# Case Study: A Helical Minibinder for a WcbI-Domain Protein

The target is the polysaccharide biosynthesis enzyme WcbI domain-containing protein from Desulfovibrionales.

Target sequence: MGKRLCILHANCQGPPLLDRLMLSPDFSANYECTVFTNYTREPVPESTLARCSLFLYQHLGPGWGPLASESLLRQLPPDAEHLCIPNMFFKGYWPMWSGESGFDYRCTHLEKYLSMGLPPEQTVMLFLRSDVTRHYDLLELVSESIALERERESHTPIPYLEVIKEGYRDQRLFNTVNHPGKELMNHVAKGVMQHLSLALPEETRLEALGEPFPEFEQPINPKIAQHFGWDFATTDTHYQIYGRTMTYARYVANYVLARQSGITDFIGFLQGASSAI

Starting binder sequence: MFDRFDLSDLSFRELIFKEVELMQIYLDWFEKYESSSDDDSDDDDDDIEKVLRSLREEFREIREAKAKKESDESS

This is the structural model for those sequences.
């Protein structure tokens, strides 16, 4: 008897989730999993959906057209099992993150300083010295992120928001707004296994996988961290940036120089700076 | 120390990376400037200020070279 088809339809969180699911002896023995990436608009072929025994998906609303979850679910065989899995997001460490396209990890506050047209060294220094608490209600911005996550959580039977709320002050739980760390990824992976009545792996095997997104730790503004008492993000903290480490101040210098030079692919710029040795 | 290359020999991308390196050096010296201002030594402030001025001039030169590369490529 061959393995049954599992489809995993997700964003960047899909592959690390699959790595964790493969540690379940029941999952790895019974399923062959094919991953489809939702944000690239990758089509899910009708013939693949028709063979699906287990459909794991992050919720996509009706604006996604043929990729909307409701549309894909209607194409499954009637005996296929399906489960809405978490799509974890948190901007509380980066409350001025804009989400606008055209420059990765755009910061609205830093863009105000860039708009002044000053030389890069002055722009960096003015921004690093700025008192963000004079310009923003930081607690309100964190609360808005939590409220958005309550809505995202409502689509899945696997809870995760309480882990964020209870832990985000004590340790870094996200590497970027949509790249959760190992604590959250392991938590939701166990939730998926439990919901599907799959055997859980030994905790040490989950821990041995390490961080799901180890290559890039979006730096955290130490003035925001000081305001909230997050001791893991100081002026001396070094962050992983594609094979190099740097402080928040050095990251801001890279941001300013890339922006003033007309770079639109900031991830590509950071990757190139790391390889320019 | 900062005149190893004629800037006209560097590509636009190479000029950006040189500017990143220079900015990191500038930030290190500026931190020294702030620390020595709290000390009583005025002579150390003069030496640090000379380095900061030299780095600012090098920024200006790099930006001029970048502008020339953009002008050449856009025509």
């Amino acid at each position: 008897m061959g393995k049954r088809l599992c489809i995993l339809h997700a964003n960047c969180q899909g592959p690390p989730l699959l790595d964790r699911l493969m540690l379940s002896p029941d999952f790895s023995a019974n399923y062959e999993c094919t991953v489809f990436t939702n944000y690239t608009r990758e089509p899910v072929p009708e013939s693949t959906l028709a063979r699906c025994s287990l459909f794991l998906y992050q919720h996509l609303g009706p604006g996604w057209g043929p990729l909307a979850s409701e549309s894909l679910l209607r194409q499954l065989p009637p005996d296929a099992e399906h489960l809405c899995i978490p799509n974890m997001f948190f901007k509380g460490y980066w409350p001025m993150w804009s989400g606008e396209s055209g420059f990765d990890y755009r910061c609205t506050h830093l863009e105000k300083y860039l708009s002044m047209g000053l030389p890069p060294e002055q722009t960096v220094m003015l921004f690093l010295r700025s008192d963000v608490t004079r310009h923003y209600d930081l607690l309100e911005l964190v609360s808005e992120s939590i409220a958005l996550e309550r809505e995202r959580e409502s689509h899945t039977p696997i809870p995760y928001l309480e882990v964020i709320k209870e832990g985000y002050r004590d340790q870094r739980l996200f590497n970027t707004v949509n790249h959760p760390g190992k604590e959250l990824m392991n938590h939701v992976a166990k939730g998926v296994m439990q919901h599907l009545s799959l055997a859980l792996p030994e905790e040490t095997r989950l821990e041995a996988l390490g961080e799901p997104f180890p290559e890039f730790e979006q730096p955290i503004n130490p003035k925001i961290a000081q305001h909230f008492g997050w001791d893991f993000a100081t002026t001396d903290t070094h962050y992983q940036i594609y094979g190099r480490t740097m402080t928040y101040a050095r990251y801001v210098a890279n941001y300013v120089l890339a922006r003033q030079s007309g770079i639109t692919d900031f991830i590509g710029f950071l990757q190139g700076a790391s390889s320019a040795i | 120390m900062f005149d190893r290359f004629d800037l006209s020999d560097l590509s636009f991308r190479e000029l950006i990376f040189k500017e990143v390196e220079l900015m990191q050096i500038y930030l290190d010296w500026f931190e020294k400037y702030e620390s020595s201002s709290d000390d009583d030594s005025d002579d150390d402030d003069d030496d640090i200020e000379k380095v900061l001025r030299s780095l600012r001039e090098e920024f200006r030169e790099i930006r001029e070279a970048k502008a020339k590369k953009e002008s050449d490529e856009s025509s």

The structures described here, and every verdict on whether a change helped or hurt binding, were computed and not measured.

## Step 1: Glu21→Asp + Gln24→Ala

Both substitutions lay on the binder's second helix. Glu21 had no lasting contact with the target, while Gln24 rested against the target's Arg250. The first substitution shortened an acidic side chain by one carbon; the second cut a polar side chain back to a methyl group.

The doubly substituted variant probably binds more strongly than the starting design, and it became the best design so far. In its model, Asp21 formed a salt bridge with Arg250, while Ala24 hardly met the arginine at all. The new charge pairing may have outweighed the lost contact of Gln24, though the two substitutions were not tested apart.

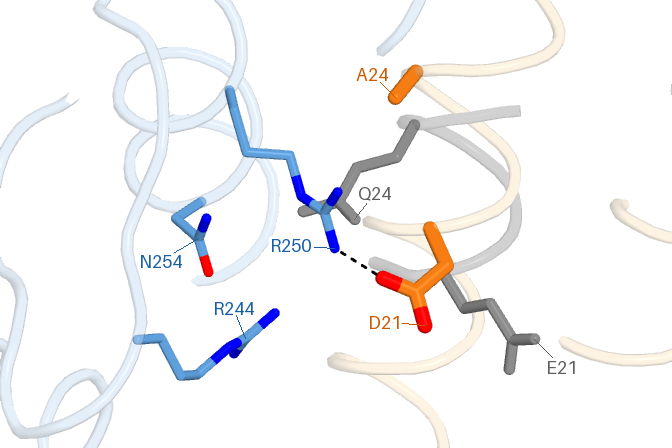
Close-up of Glu21→Asp and Gln24→Ala near the target's Arg244, Arg250 and Asn254, with the old side chains in gray, the new ones in orange and the target's residues in blue. These views use one predicted model apiece and draw its polar contacts as dashes; the text counts only contacts that most of the models share.

## Step 2: Ala24→Met

This step changed position 24 alone. Ala24 made only a marginal contact with the target's Arg250. Methionine put a long, flexible, nonpolar side chain in its place.

The predicted affinity conferred by Ala24→Met far exceeds that of the previous best, and the variant was carried forward. Met24 lay against the target's Ala249 and Arg250. Because nothing else changed, the predicted gain belongs to this substitution: the larger side chain probably covers surface that alanine was too short to reach.

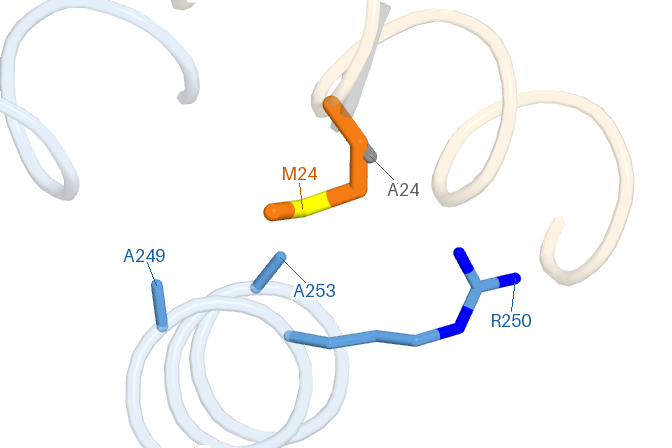
Close-up of Ala24→Met with the target's Ala249, Arg250 and Ala253.

## Step 3: Met23→Leu

Met23, also on helix 2, touched the target's Pro120, Glu121 and Leu257. Leucine is similarly nonpolar but branched and less extended.

Following Met23→Leu, binding to the target was predicted to be essentially unaltered, and the best design so far stayed in place. Leu23 kept its contacts with Pro120 and Glu121 and exchanged Leu257 for Val124. The two side chains are close in size and both nonpolar, which probably explains why one could stand in for the other.

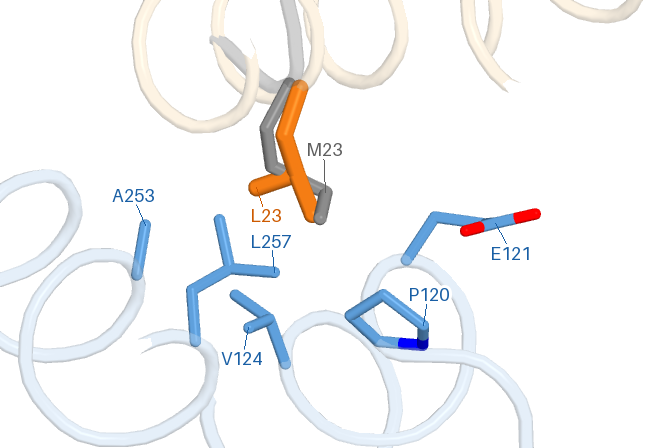
Close-up of Met23→Leu with the target's Pro120, Glu121, Val124, Ala253 and Leu257.

## Step 4: Arg13→Tyr + Phe30→Gly + Glu34→Arg + Arg63→Gln

On helix 2, Arg13 lay against the target's Phe269, Phe30 covered Met125, and Glu34 formed a salt bridge with the target's Arg129. On helix 3, Arg63 touched Pro120 and paired its charge with Glu121.

The complex formed by the target and this fourfold variant is likely looser than with the best design so far, which was therefore retained. Tyr13 did make contact with Ile263 and Phe269. Elsewhere, Gly30 had only a slight contact with Arg129, Arg34 sat beside that arginine with the same charge, and Gln63 had little more than a grazing contact with Pro120. The loss of two salt bridges, one of them replaced by like charges, is a probable cause, but the shares of the four substitutions cannot be separated.

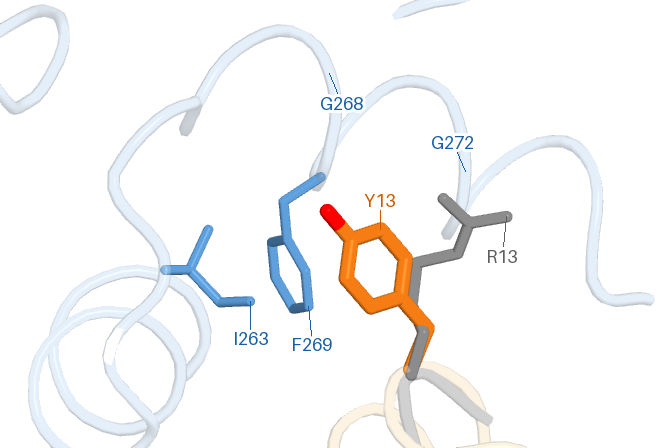
Close-up of Arg13→Tyr with the target's Ile263, Gly268, Phe269 and Gly272.

## Step 5: Leu27→Lys + Glu34→Asp

Leu27, on helix 2, had only light contact with the target's Glu121, Val124 and Met125. Glu34 still held its salt bridge with Arg129. One substitution brought in a positive charge; the other kept the negative charge on a shorter side chain.

The variant with Lys27 and Asp34 is predicted to bind less strongly, and it was not carried forward. Asp34 preserved the salt bridge, and Lys27 lay against Leu128 and Ala249. Phe59 gained a contact with Glu121, whereas Ile16 lost its contact with Ser261 and Lys66 its hydrogen bond to that serine. Placing a charged group beside nonpolar neighbors may have been costly, but the pair was not tested separately.

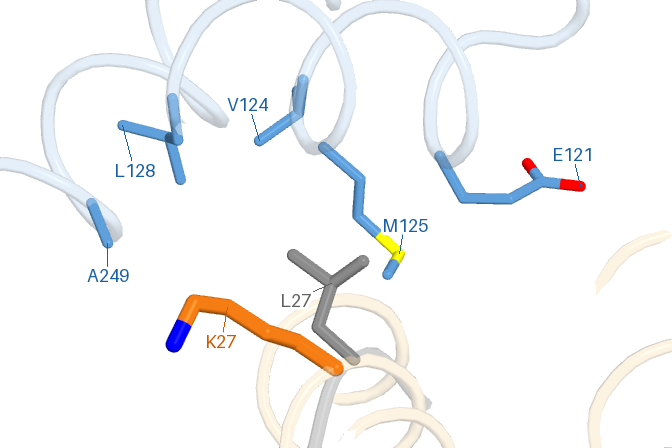
Close-up of Leu27→Lys with the target's Glu121, Val124, Met125, Leu128 and Ala249.

## Step 6: Arg13→Thr + Phe17→Arg + Asp21→Leu + Lys66→Glu

Three of these substitutions were on helix 2. Arg13 touched the target's Phe269; Phe17 lay against Phe269, Gly272, Ala273 and Ala276; Asp21 held the salt bridge with Arg250. The fourth was on helix 3, where Lys66 made a hydrogen bond to Ser261.

The predicted affinity conferred by this combination trails far behind that of the best design so far, which stayed unchanged. The model did not place the variant reliably on the target, so no new contacts can be described. The likely reason lies in what was removed: an aromatic side chain in largely nonpolar surroundings gave way to a charged one, and the acid facing Arg250 disappeared. How much each change contributed is unknown.

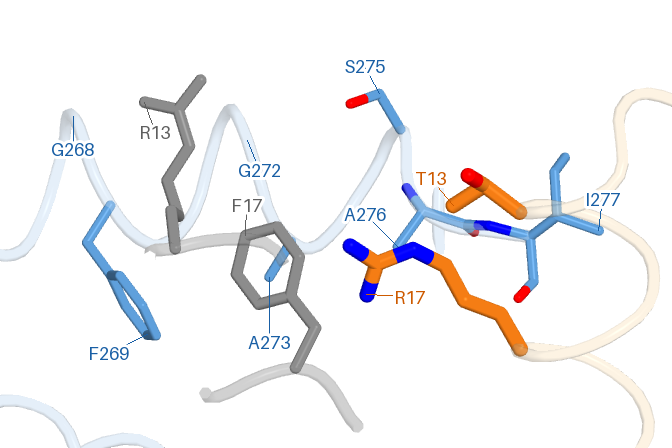
Close-up of Phe17→Arg and Arg13→Thr, with the variant laid onto the earlier design's pose, near the target's Gly268, Phe269, Gly272, Ala273, Ser275, Ala276 and Ile277.

## Step 7: Phe12→Tyr + Phe17→His + Met23→Thr + Tyr26→Trp

All four positions were on helix 2. Phe12 lay against the target's Ser261, and Phe17 against Phe269, Gly272, Ala273 and Ala276. Met23 touched Pro120, Glu121 and Leu257, while Tyr26 rested on Glu121. Three substitutions exchanged one aromatic ring for another; the fourth replaced methionine with a small polar residue.

Following these four substitutions, binding to the target was predicted to be enhanced, and the variant became the best design so far. Tyr12 kept its contact with Ser261 and added a hydrogen bond to that residue's backbone. Trp26 reached Met125 as well as Glu121, and Phe59 gained a contact with Glu121. Against that, His17 no longer met Ala276, Thr23 kept only Glu121, and Arg13 lost its firm contact with Phe269. The added hydrogen bond and the larger tryptophan ring plausibly account for the gain, but no single substitution can claim it.

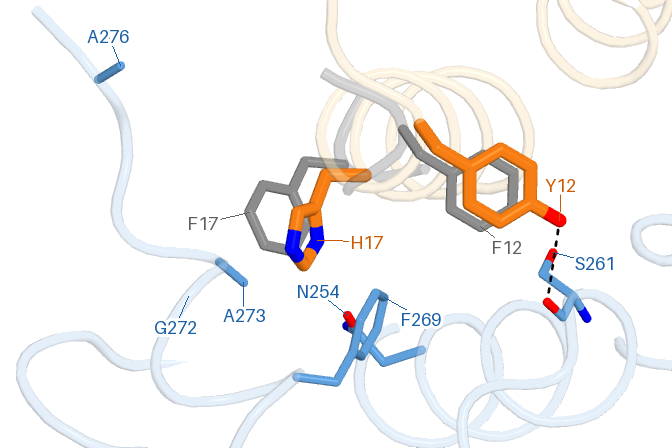
Close-up of Phe17→His and Phe12→Tyr with the target's Asn254, Ser261, Phe269, Gly272, Ala273 and Ala276.

## Step 8: Glu19→Tyr + Trp26→Lys + Phe30→Thr + Phe59→Asn

Glu19, on helix 2, touched the target's Leu257. Trp26 covered Glu121 and Met125, Phe30 also lay on Met125, and Phe59, on helix 3, met Glu121. Three aromatic side chains were thus exchanged for polar or charged ones, while position 19 gained a ring.

The complex formed by the target and this variant is likely much looser than with the best design so far, which was kept. Again the binder could not be placed with confidence, so the new side chains have no contacts to report. Stripping out three aromatic rings probably removed much of the cover over Glu121 and Met125; the effect of Tyr19 cannot be told apart.

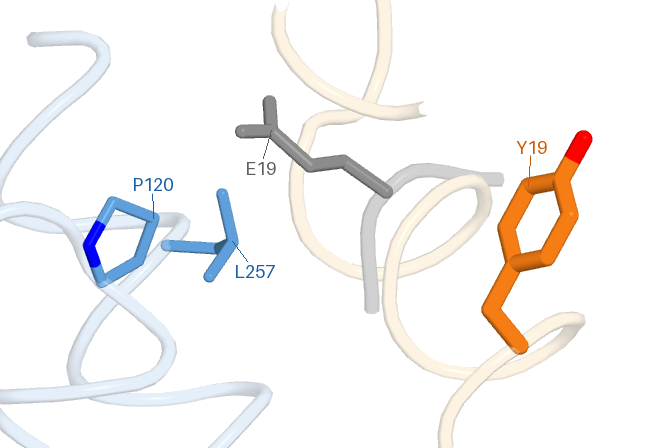
Close-up of Glu19→Tyr, with the variant laid onto the earlier design's pose, near the target's Pro120 and Leu257.

## Step 9: Glu19→Arg + Phe30→Tyr + Phe59→His + Arg63→Lys

Glu19, Phe30 and Phe59 had the same partners as before: Leu257, Met125 and Glu121 of the target. Arg63 touched Pro120 and held a salt bridge with Glu121. This set reversed the charge at 19, kept an aromatic ring at 30 and 59, and kept a positive charge at 63.

The variant is predicted to bind far less strongly, and the best design so far remained the reference. Arg19 still met Leu257 and Tyr30 still met Met125, but His59 only skimmed Pro120 and Glu121, and Lys63 made no lasting contact. Tyr12 also lost its contact with Ser261. There were gains too: Met24 met Ala253, Leu27 met Val124, and Arg56 formed a salt bridge with Glu121. The weakened helix 3 contacts may explain part of the drop, though the contacts alone do not account for its size.

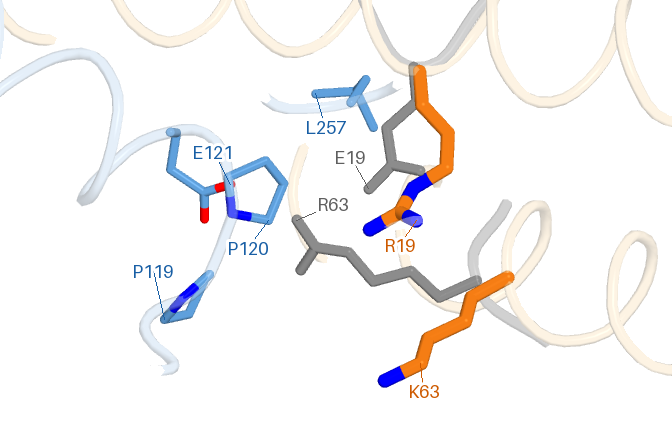
Close-up of Glu19→Arg and Arg63→Lys with the target's Pro119, Pro120, Glu121 and Leu257.

## Step 10: Ile16→Gln + Met24→Ala

Ile16, on helix 2, sat among the target's Leu257, Ser261, Ile263 and Phe269. Met24 lay on Ala249 and Arg250. Glutamine is longer than isoleucine and polar; alanine at position 24 restored the residue present before step 2.

The predicted affinity conferred by this pair trails far behind that of the best design so far, which was again retained. Gln16 formed a hydrogen bond to Ser261 and kept Phe269, but lost Leu257 and Ile263. Ala24 made only slight contact with Arg250. Tyr12 lost both its hydrogen bond and its contact with Ser261, and Arg63 no longer touched Pro120. The result agrees with step 2, where methionine alone was favored over alanine, so losing Met24 probably contributed; the share due to Gln16 remains open.

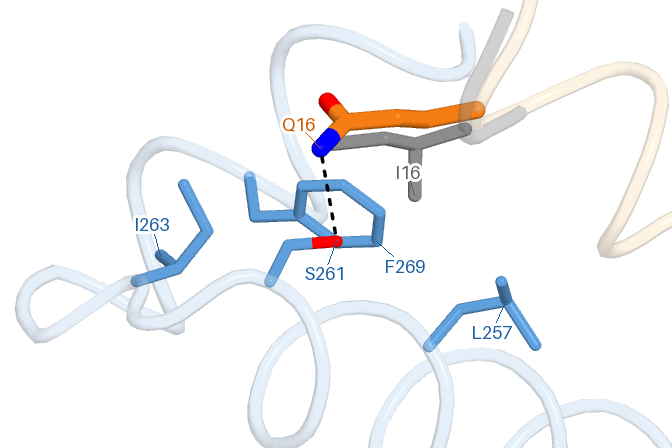
Close-up of Ile16→Gln with the target's Leu257, Ser261, Ile263 and Phe269.

## Step 11: Asp3→Glu + Arg13→Ile + Glu14→Asp + Asp28→Lys

Asp3 on helix 1, and Glu14 and Asp28 on helix 2, had no lasting contact with the target. Arg13 was only lightly in touch with Ile263, Gly268 and Phe269.

Following these substitutions, binding to the target was predicted to be about the same, and the best design so far did not change. Residues 3, 14 and 28 remained free of the target, Ile13 grazed Ile263, and His17 lost its contact with Gly272. Since most of the substituted residues touched nothing on the target before or after, the small effect is unsurprising.

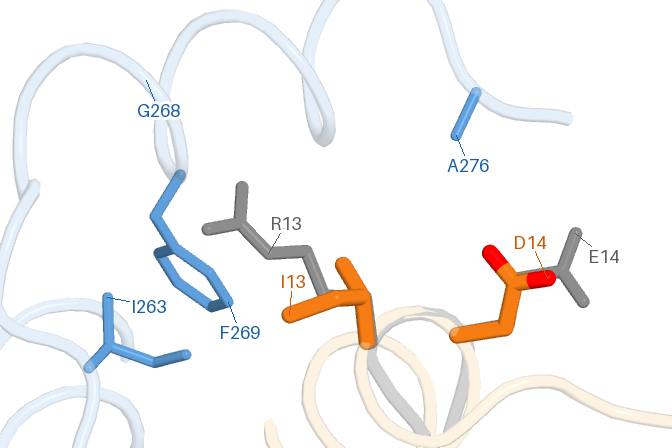
Close-up of Arg13→Ile and Glu14→Asp with the target's Ile263, Gly268, Phe269 and Ala276.

## Step 12: Arg13→His + Phe30→Tyr

Arg13 made the same light contacts with Ile263, Gly268 and Phe269, and Phe30 lay on Met125. One substitution introduced a smaller, ring-bearing side chain; the other added a hydroxyl group to an existing ring.

The complex formed by the target and this double variant is likely little different from that of the best design so far, which was kept. His13 settled against Ile263, and Tyr30 retained Met125. Keeping an aromatic ring at position 30 probably preserved what matters there.

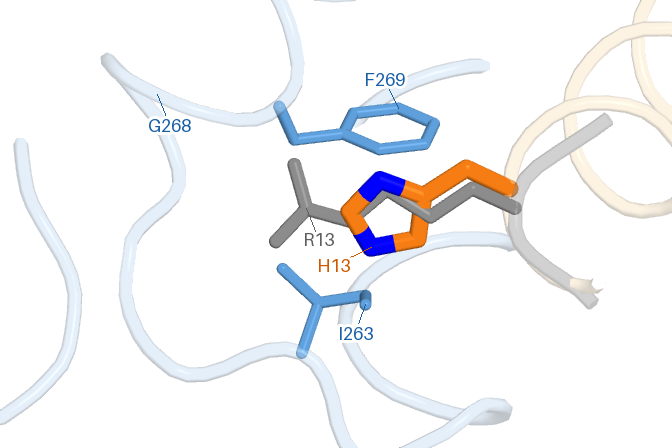
Close-up of Arg13→His with the target's Ile263, Gly268 and Phe269.

## Step 13: Tyr12→Leu + Arg13→Trp + Trp26→Leu + Phe30→Val

Tyr12 touched Ser261 and hydrogen-bonded to its backbone. Arg13 had its light contacts with Ile263, Gly268 and Phe269. Trp26 covered Glu121 and Met125, and Phe30 lay on Met125. Three rings gave way to smaller aliphatic groups, while position 13 received a large aromatic one.

The fourfold variant is predicted to bind less strongly, and it was not carried forward. Trp13 made fuller contact with Ile263, Gly268 and Phe269, yet Leu12 had no lasting contact and Leu26 kept only Glu121. Val30 still met Met125. Ile16 lost Ile263, Phe59 lost Glu121, and Arg63 lost Pro120. The larger surface at position 13 apparently did not make up for the other changes, among which the loss of the tyrosine's hydrogen bond is a plausible factor.

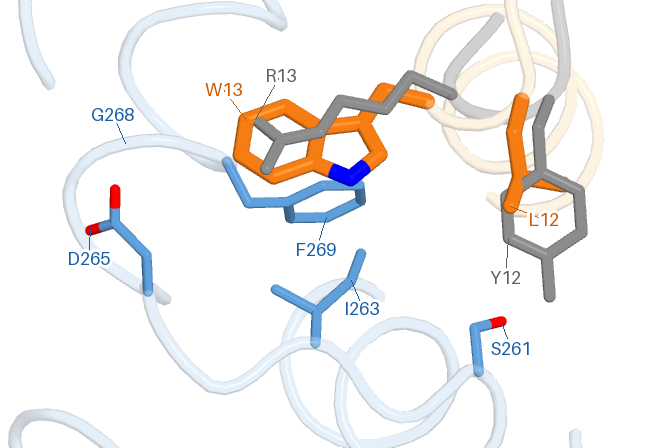
Close-up of Arg13→Trp and Tyr12→Leu with the target's Ser261, Ile263, Asp265, Gly268 and Phe269.

## Step 14: Ser41→Asp + Ser54→Glu

Ser41 lay in the loop between helices 2 and 3, and Ser54 on helix 3. Neither had lasting contact with the target, and both substitutions added a negative charge.

The predicted affinity conferred by this pair roughly equals that of the best design so far, which was left as it stood. Asp41 and Glu54 also stayed clear of the target, which probably explains the small effect.

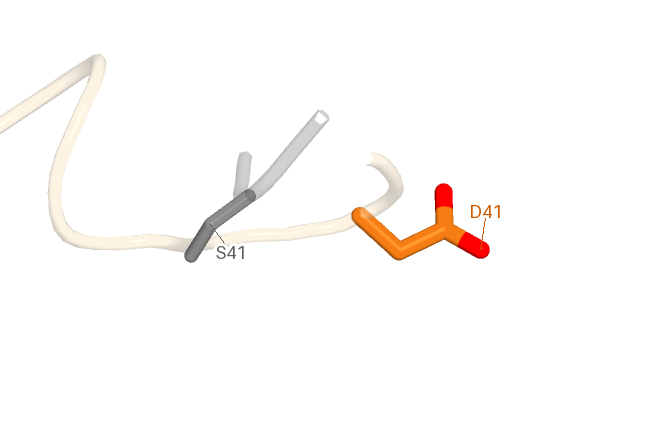
Close-up of Ser41→Asp, with the old binder laid onto the new pose and no target residue close enough to be drawn.

## The overall best design

The best design overall was the one from step 7. It differs from the starting binder by Phe12→Tyr, Phe17→His, Glu21→Asp, Met23→Thr, Gln24→Met and Tyr26→Trp, and is predicted to bind far more strongly. Its interface was modelled with confidence.

Final binder sequence: MFDRFDLSDLSYRELIHKEVDLTMIWLDWFEKYESSSDDDSDDDDDDIEKVLRSLREEFREIREAKAKKESDESS

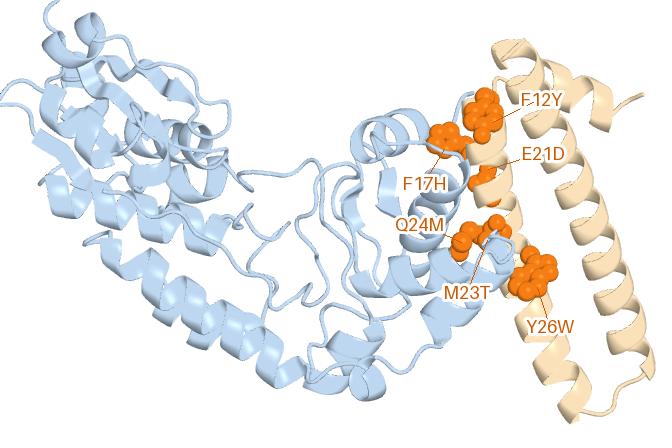
The whole final complex, with the target in pale blue, the binder in pale orange and the side chains that differ from the start as orange spheres.

## What this target wants from a binder

The predictions favor a binder whose second helix carries most of the interface, supported by a few residues on helix 3. The clearest lesson is at position 24, where a long, nonpolar methionine against the target's Ala249 and Arg250 was favored over alanine in a direct comparison. One turn earlier, an aspartate at position 21 suits Arg250 through a salt bridge, although it was only ever tested alongside other changes.

Around the target's Glu121 and Met125, the predictions favor aromatic side chains at positions 26, 30 and 59. Tryptophan belonged to the best design at 26, and tyrosine appears acceptable in place of phenylalanine at 30. Sets that put smaller or polar residues at these positions fared worse, though always in company. Near Ser261, tyrosine at 12 and lysine at 66 can each supply a hydrogen bond, while isoleucine at 16 fills the largely nonpolar surroundings. At position 17, a ring, either phenylalanine or histidine, fits beside Phe269; arginine there was part of a much weaker set.

Charge should complement the target: an acid at 34 for Arg129, and arginine at 63 for Glu121. Keeping a salt bridge is not sufficient, however, as the aspartate at 34 showed in a weaker pair. Positions 13 and 23 seem to tolerate some variety, and more contact at 13 did not ensure a better prediction. Changes at residues far from the target, such as 41 and 54, offered little. What to avoid, then, is like charge beside Arg129, a shortened side chain at 24, and the wholesale loss of rings around Met125.